The binder covered a patch of strand and loop on a CopC domain-containing protein from an Actinomycetes bacterium, a surface where hydrophobic side chains lay among charged ones. The binder was a nanobody, numbered here sequentially along its chain, as is the target. All structures and changes in binding were computed predictions, and none was measured experimentally.

Target sequence: MKKVTCAVIAITLILVGIQNANAHAQLTSSVPRKNQTIKVLPGLVWLEFDGNLLSFGDKQINRLTVTNAKKVRVDVGGSIVGGARISTKLKTGLPHGKYLVSYRIVSEDGHPVAGSYSFTYKPK

Starting nanobody: QVQLQESGGGLVQAGGSLRLSCVASGRTISKFLTVWFRQAPGKERKFVAAIIEDSTAYAESVKGRFTISRDNAKNTVHLQMNSLKPEDTAVYYCHSIDLDGLEEYWGKGTQVTVSS

A model of the two together, with the target as the first chain:
């Protein structure tokens, strides 16, 4: 359901209250989605924004992390930025449970945005 | 509480050089992400160069010609612009971002005009 982004809409409404300063970055889609329950853990978590992200070659100014319920990182480190998308790989063998996706990005027009949302990994 | 003041713009012939300065007051910006943007008349604002700590990035159109640097003692970020072209004509804006606090600051801009 790539076109259904209820969580993104809620985050967007908060950010719209400060829009028009210099442009905004809005999370438009993600895998997993906000509050999604998944049966199969993806190898990659990715987020798509409504504009390109500012990219540094050797410095991570855009962060994407995934933590478990004990606040322990479960991504393998390092985020990959390409255009309007940021992604990170998950460690293998993760247990069932709730996971928090956290991001801080800077759009190409200089606007910083941070947010978070959860997904749940468990069998049907 | 942070004011950014750009200076160093002006009129220069193609092939010439200018050095822009962005001086911050109110707070130290040495750990901030500082970005130069430019906006030509009737066009959208475009990324030029950025610096955070000892890391830099440049738009492809200015690589090899522009150098961004920081003088922490003066709370200042510079943009050295060499081999200027008429296409570099724009208002140049300093933008500084506290990534930890998600606070952003803009200067009022300085005009750069490159005559052919």
């Amino acid at each position: 359901m790539k076109k259904v982004t209820c969580a993104v809409i809620a985050i967007t409404l908060i950010l719209v209250g400060i829009q028009n300063a210099n442009a905004h970055a809005q999370l438009t889609s993600s895998v997993p989605r906000k509050n999604q329950t998944i049966k199969v853990l993806p190898g990659l978590v990715w987020l798509e924004f409504d504009g390109n992200l500012l990219s540094f070659g050797d410095k991570q100014i855009n962060r994407l992390t995934v933590t478990n319920a004990k606040k322990v990182r479960v991504d393998v480190g390092g985020s990959i930025v390409g255009g309007a998308r940021i992604s990170t790989k998950l460690k293998t063998g993760l247990p069932h449970g709730k996971y928090l996706v956290s991001y801080r990005i800077v759009s190409e027009d200089g606007h910083p945005v941070a947010g978070s949302y959860s997904f749940t990994y468990k069998p049907k | 509480q942070v004011q950014l003041q750009e200076s160093g713009g002006g009129l220069v012939q193609a092939g010439g050089s200018l050095r822009l300065s962005c001086v911050a007051s109110g707070r130290t910006i040495s750990k901030f992400l500082t970005v130069w943007f430019r906006q030509a008349p009737g066009k959208e604002r475009k990324f030029v160069a950025a610096i955070i700590e000892d890391s830099t990035a440049y738009a492809e159109s200015v690589k090899g010609r522009f150098t961004i640097s920081r003088d922490n003692a003066k709370n200042t970020v510079h943009l050295q612009m060499n081999s200027l072209k008429p296409e570099d004509t724009a208002v140049y804006y300093c933008h500084s971002i506290d990534l930890d606090g998600l606070e952003e600051y803009w200067g009022k801009g300085t005009q750069v005009t490159v005559s052919s």

At the outset, CDR1 and CDR2 met the target loop running from L54 to I61, while CDR3 lay over the stretch from R104 to P112. Framework residues F37 and F47 also touched the target. Each step was made on the working design, the best so far, and compared with it. Replacements always refer to nanobody positions.

The first step replaced I with Y at position 52 in CDR2, where the isoleucine lay against target F56, K59 and I61. The modelled interaction was essentially unchanged. Tyrosine reached the same residues, so its ring apparently added nothing useful, and I52 stayed.

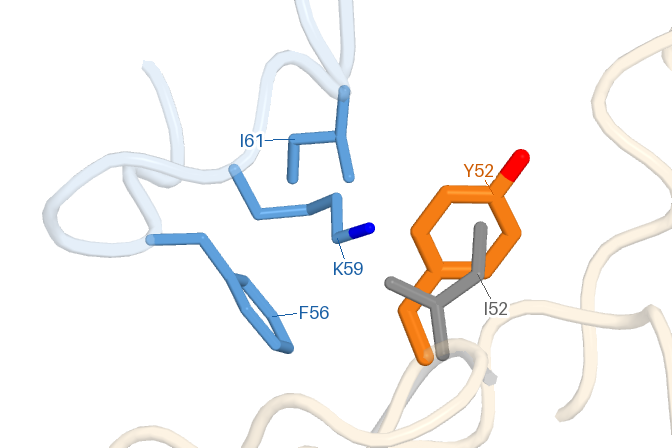
I to Y at position 52 beside target F56, K59 and I61, with the old side chain gray, the new one orange and target residues blue. Throughout, dashed lines are the polar contacts of just the one model drawn; only those that persist from model to model count as bonds in the text.

Step 2 was L to I at position 99 in CDR3, whose leucine touched target I61 and R104. Predicted binding held level. Isoleucine also reached target V106, but nanobody F37 lost target G110 and nanobody L102 moved from target R104 to P112. The gains and losses may have cancelled, and L99 was retained.

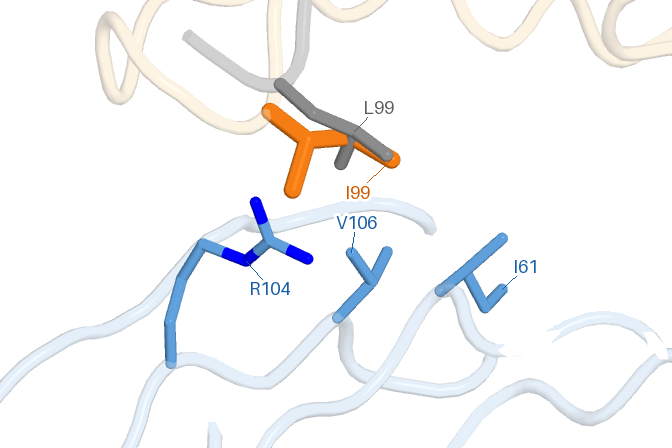
L to I at position 99, with target I61, R104 and V106.

In step 3, the replacement was L to I at position 33 in CDR1, where leucine rested on target F56 and V106. This was predicted to stabilize the complex. I33 kept F56 and exchanged V106 for I61, while nanobody L99 took up the V106 contact. Isoleucine branches closer to the backbone than leucine, which probably let these hydrophobic groups fit together better. The variant became the working design.

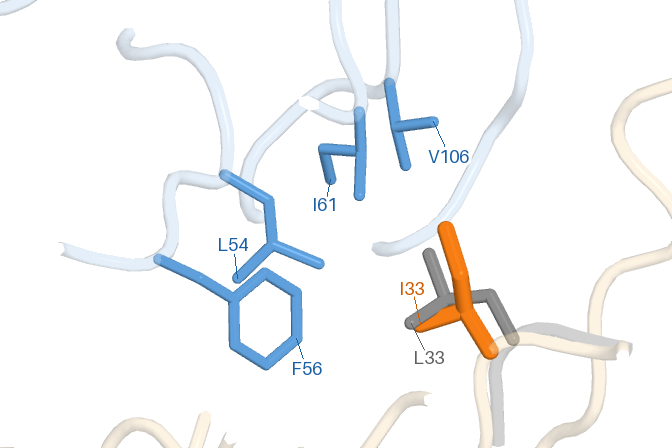
L to I at position 33, with target L54, F56, I61 and V106.

Step 4 returned to I to Y at position 52, now alongside I33, with the old residue still touching target F56, K59 and I61. This time the modelled interaction got weaker. Y52 kept F56 and I61 but lost K59. Because I33 now also touched F56 and I61, there may have been less room for a ring, and the replacement was dropped.

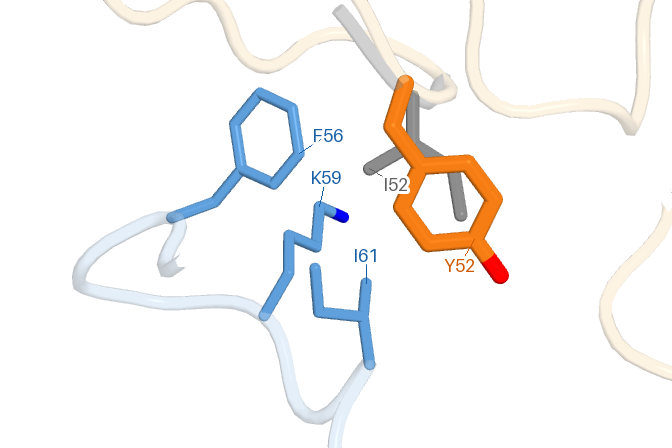
I to Y at position 52, with target F56, K59 and I61.

Step 5 changed E to Y at position 53 in CDR2, a glutamate that formed a salt bridge with target K59. The replacement was predicted to impair binding. Tyrosine lay against the lysine but could not pair with its charge, the likely cause. Nanobody S55 also lost its hydrogen bond to target D58 and its contact with K59, and nanobody L99 left target V106. E53 remained.

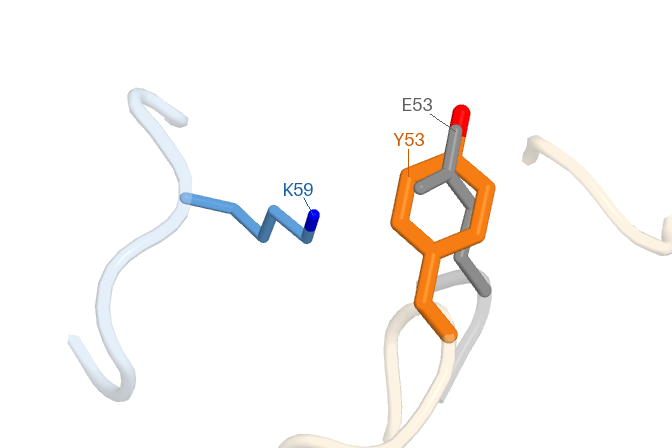
E to Y at position 53, with target K59.

At step 6, A became N at position 50 in CDR2, where the methyl group sat against target L54 and F56. The complex was predicted to be strongly destabilized. No reliable binding arrangement emerged, so the new contacts could not be read. A larger, polar amide plausibly fitted badly against this hydrophobic pair, and it was discarded.

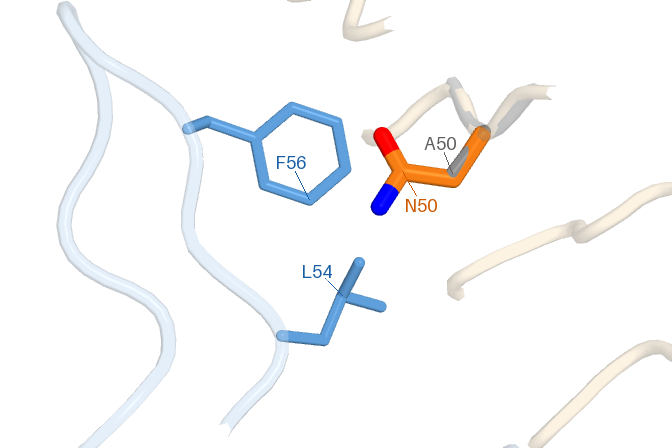
A to N at position 50, with the variant overlaid on the earlier pose beside target L54 and F56.

Step 7 combined I to V at position 33 with I to Y at position 52. Both isoleucines touched target F56 and I61, and I52 also touched K59. The modelled interaction weakened. The shorter V33 lost I61 and nanobody L99 lost target V106, although Y52 kept the old contacts and nanobody D54 gained a salt bridge to target K59. Looser hydrophobic packing may have contributed, but tyrosine alone had already been unfavorable, so the cost of valine was unclear. Neither was kept.

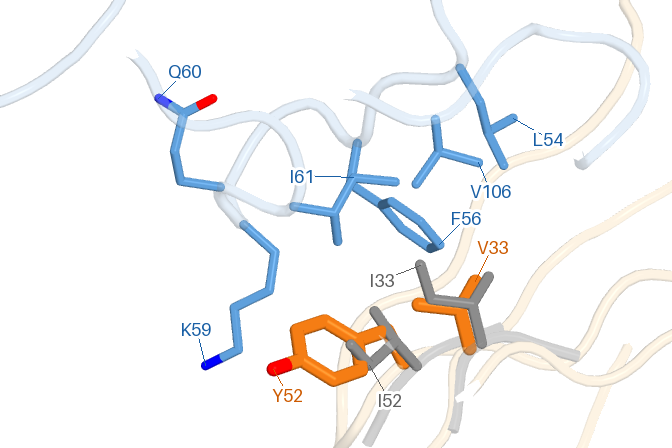
I to V at position 33 and I to Y at position 52, with target residues including F56, K59, I61 and V106.

Step 8 paired K to D at position 31 in CDR1 with A to K at position 57 in CDR2. K31 had no consistent partner on the target, while A57 touched target F56. The pair was predicted to leave stability about the same. D31 likewise found no partner, whereas K57 lay along target L54 and F56 and hydrogen-bonded to the backbone of target S55. Nanobody I52 lost target K59 and nanobody S55 lost its bond to target D58, perhaps offsetting the gain. The working design stood.

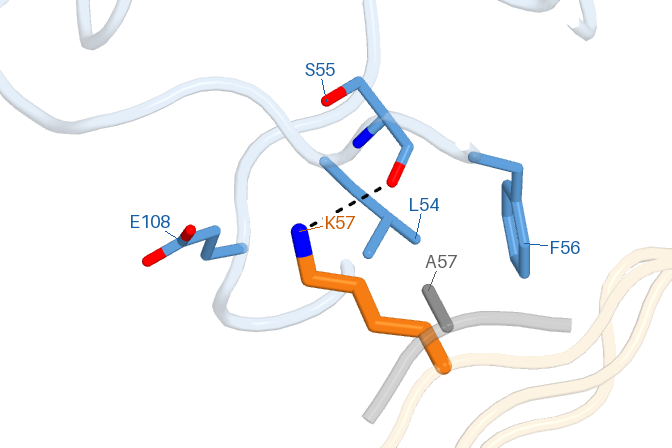
A to K at position 57, with target L54, S55, F56 and E108.

Step 9 replaced I with K at position 97 in CDR3, where isoleucine covered target G110 and P112. The modelled interaction became much weaker. K97 touched target H111 and P112, and the nanobody settled in a different position. Nanobody L99 gained P112, but CDR2 lost the I52 and E53 contacts with target K59 and the bond to target D58. A flexible, charged chain was probably ill suited to this flat, largely nonpolar spot, and I97 stayed.

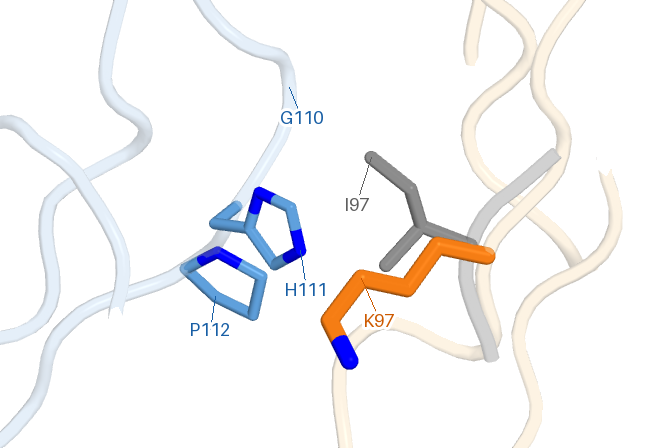
I to K at position 97, with the old binder overlaid on the new pose beside target G110, H111 and P112.

Step 10 made two replacements, I to L at position 52 and D to W at position 100 in CDR3. I52 touched target F56, K59 and I61, and D100 formed a salt bridge with target R104. Together they were predicted to impair binding severely. L52 no longer reached I61 and W100 found no lasting partner, although nanobody E53 added packing against target K59. Either the altered shape at 52 or the bulky, uncharged ring at 100 could have been responsible, and both were dropped.

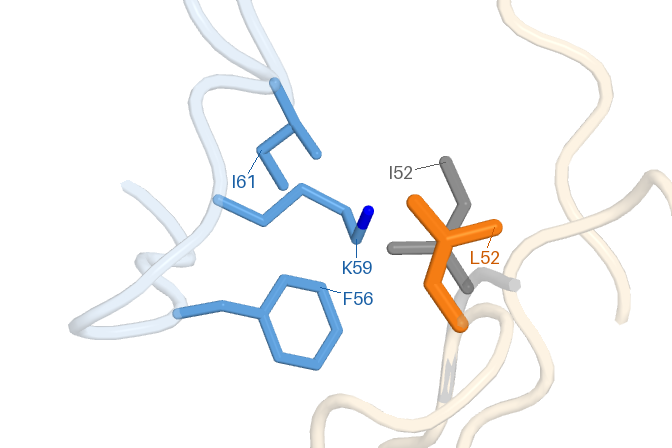
I to L at position 52, with target F56, K59 and I61.

In step 11, A was changed to V at position 50, against target L54 and F56. Predicted stability fell sharply. V50 touched only F56, while nanobody I33 lost F56 and nanobody S55 lost its bond to target D58. Since a hydrophobic residue fared as poorly as asparagine, size was the likelier problem at this position. Alanine was retained.

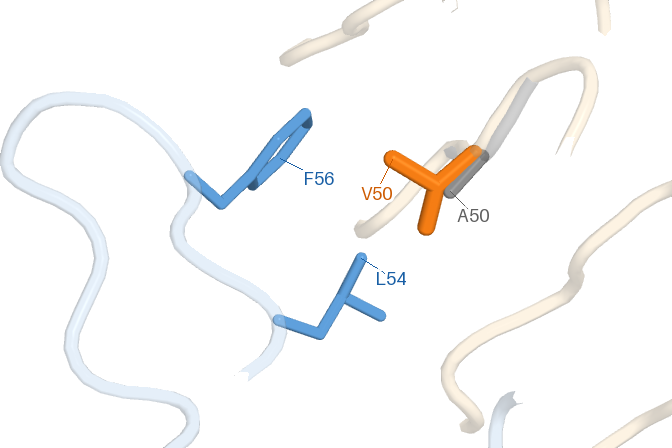
A to V at position 50, with the old binder overlaid on the new pose beside target L54 and F56.

Step 12 introduced I to A at position 33 and I to N at position 52, the isoleucines that shared target F56 and I61, with I52 also touching K59. The modelled interaction got far weaker. A33 made no regular contact, N52 touched only I61, and the nanobody moved on the target. Its S55, L99 and D100 lost target F56, V106 and R104, respectively. Stripping the hydrophobic cover from F56 probably undermined the interface, though the two effects could not be separated. The pair was discarded.

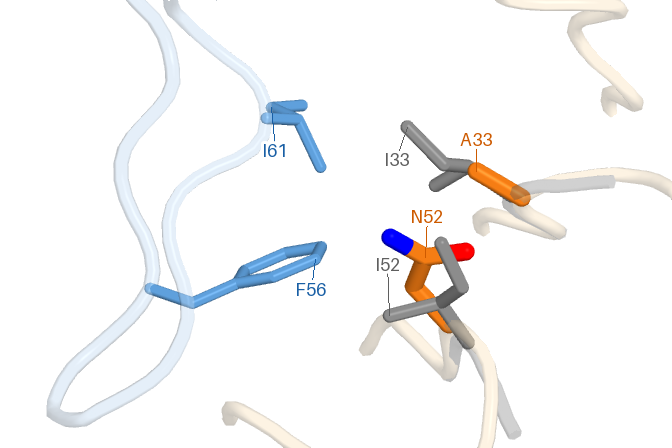
I to A at position 33 and I to N at position 52, with the old binder overlaid on the new pose beside target F56 and I61.

Step 13 was D to E at position 100, the aspartate paired with target R104. No appreciable change in binding was predicted. The longer E100 kept the charge but made no persistent contact, suggesting that this salt bridge contributed little and that its loss alone did not explain step 10. D100 stayed.

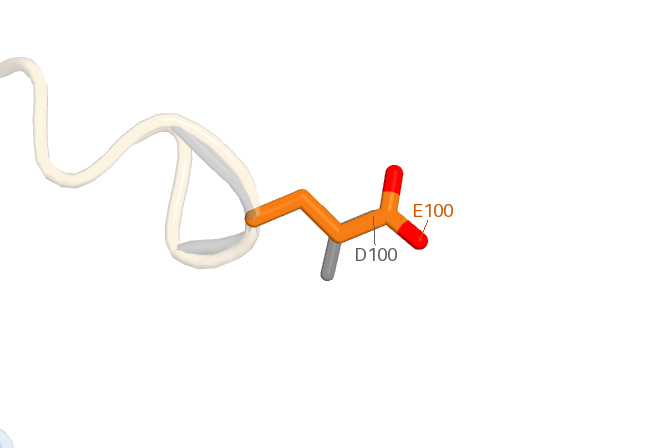
D to E at position 100, with the old binder overlaid on the new pose and no target residue near enough to draw.

Step 14 replaced E with G at position 53, the salt-bridge partner of target K59. This was predicted to destabilize the complex. Glycine did not engage the target, and nanobody S55 also lost K59. Both a large and a minimal uncharged residue had now been unfavorable here, which pointed to the negative charge as the useful feature. E53 was kept.

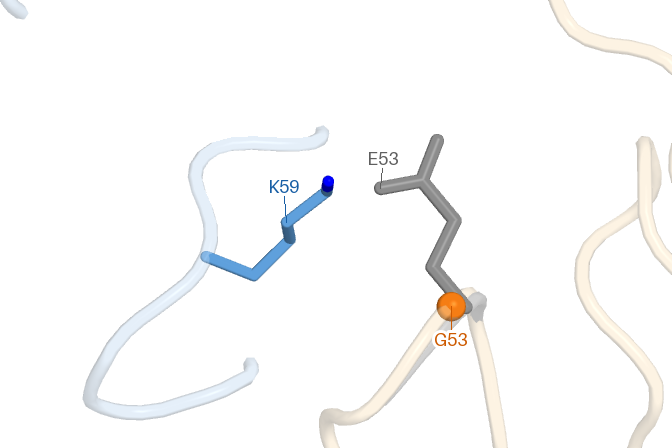
E to G at position 53, with target K59.

At step 15, the replacement was A to G at position 50, next to target L54 and F56. The modelled interaction stayed about as strong. Glycine only grazed F56, and nanobody S55 lost its bond to target D58. The site thus seemed to tolerate lost volume far better than added volume. The working design kept A50.

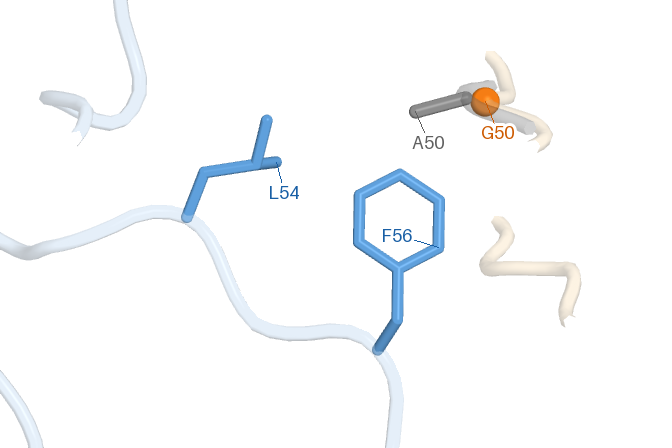
A to G at position 50, with target L54 and F56.

Step 16 combined A to K at position 57 with E to T at position 104 in CDR3. A57 touched target F56, while E104 lay against target H111 and P112 and hydrogen-bonded to H111. The pair was predicted to improve binding. K57 again touched target L54 and F56 and bonded to the backbone of target S55. T104 kept only P112, and nanobody S55 lost target K59. Lysine's long chain and amino group may have suited the loop, and removing an acid may have helped against a face bearing target E108 and D109. Neither was tested alone, and K57 had brought no gain alongside D31, so the credit remained shared. Both entered the working design.

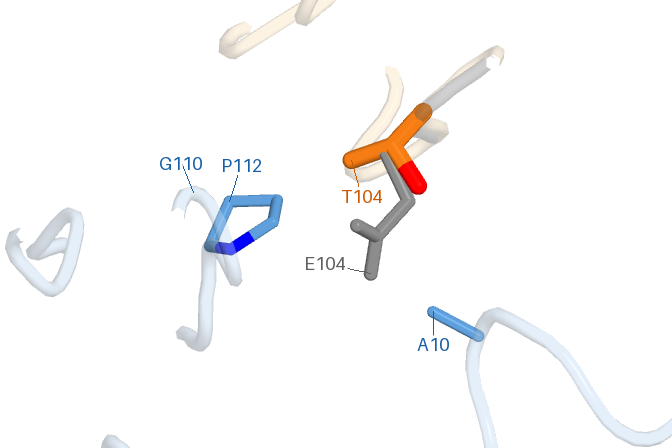
E to T at position 104, with the old binder overlaid on the new pose beside target residues including G110 and P112.

Step 17 changed V to I at position 35 in CDR1, where valine only brushed target L54. Predicted stability was little affected. Isoleucine made glancing contact with target L54 and G110, while nanobody S55 lost its bond to target D58. The extra carbon apparently added little packing, and V35 remained.

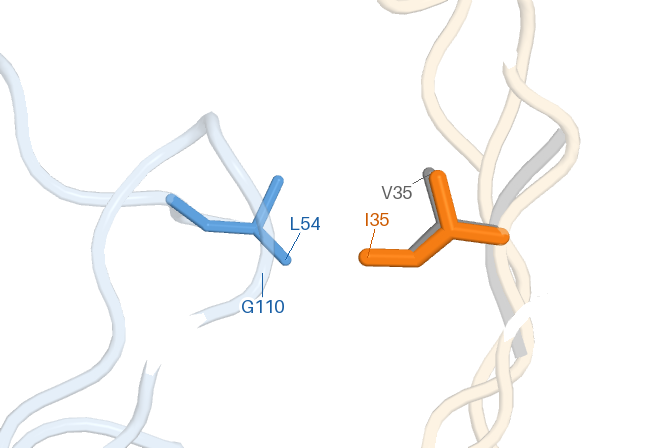
V to I at position 35, with target L54 and G110.

The best design overall came from step 16 and carried L to I at position 33, A to K at position 57 and E to T at position 104. Its interface was modelled with confidence, and it was predicted to bind much more strongly than the starting nanobody.

Final nanobody: QVQLQESGGGLVQAGGSLRLSCVASGRTISKFITVWFRQAPGKERKFVAAIIEDSTKYAESVKGRFTISRDNAKNTVHLQMNSLKPEDTAVYYCHSIDLDGLETYWGKGTQVTVSS

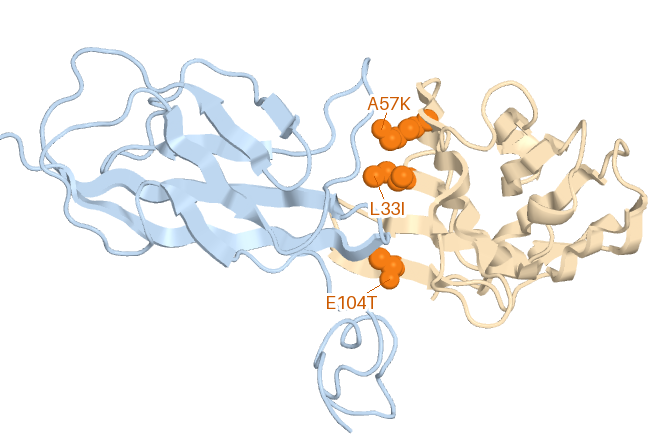
The final complex, with the target pale blue, the binder pale orange and side chains that differ from the start shown as orange spheres.

The predictions favored a closely fitted hydrophobic cover over target F56 and I61, best supplied by isoleucines at nanobody positions 33 and 52. Position 50 needed to be very small, alanine or glycine, and position 53 needed to be acidic opposite target K59. In CDR3, isoleucine at 97 suited target G110 and P112, and either leucine or isoleucine at 99 suited target I61, R104 and V106. Lysine at 57 and threonine at 104 were favored as a pair. Nanobody F37, F47 and H95 touched target E108 and D109, L54, and G110, respectively, but were never varied.

The salt bridge to target R104 and the hydrogen bond to target D58 appeared dispensable. The predictions argued against added bulk at position 50, loss of the acid at 53, a positive charge at 97, tyrosine at 52 alongside I33, and shrinking the hydrophobic side chains at 33 and 52 together.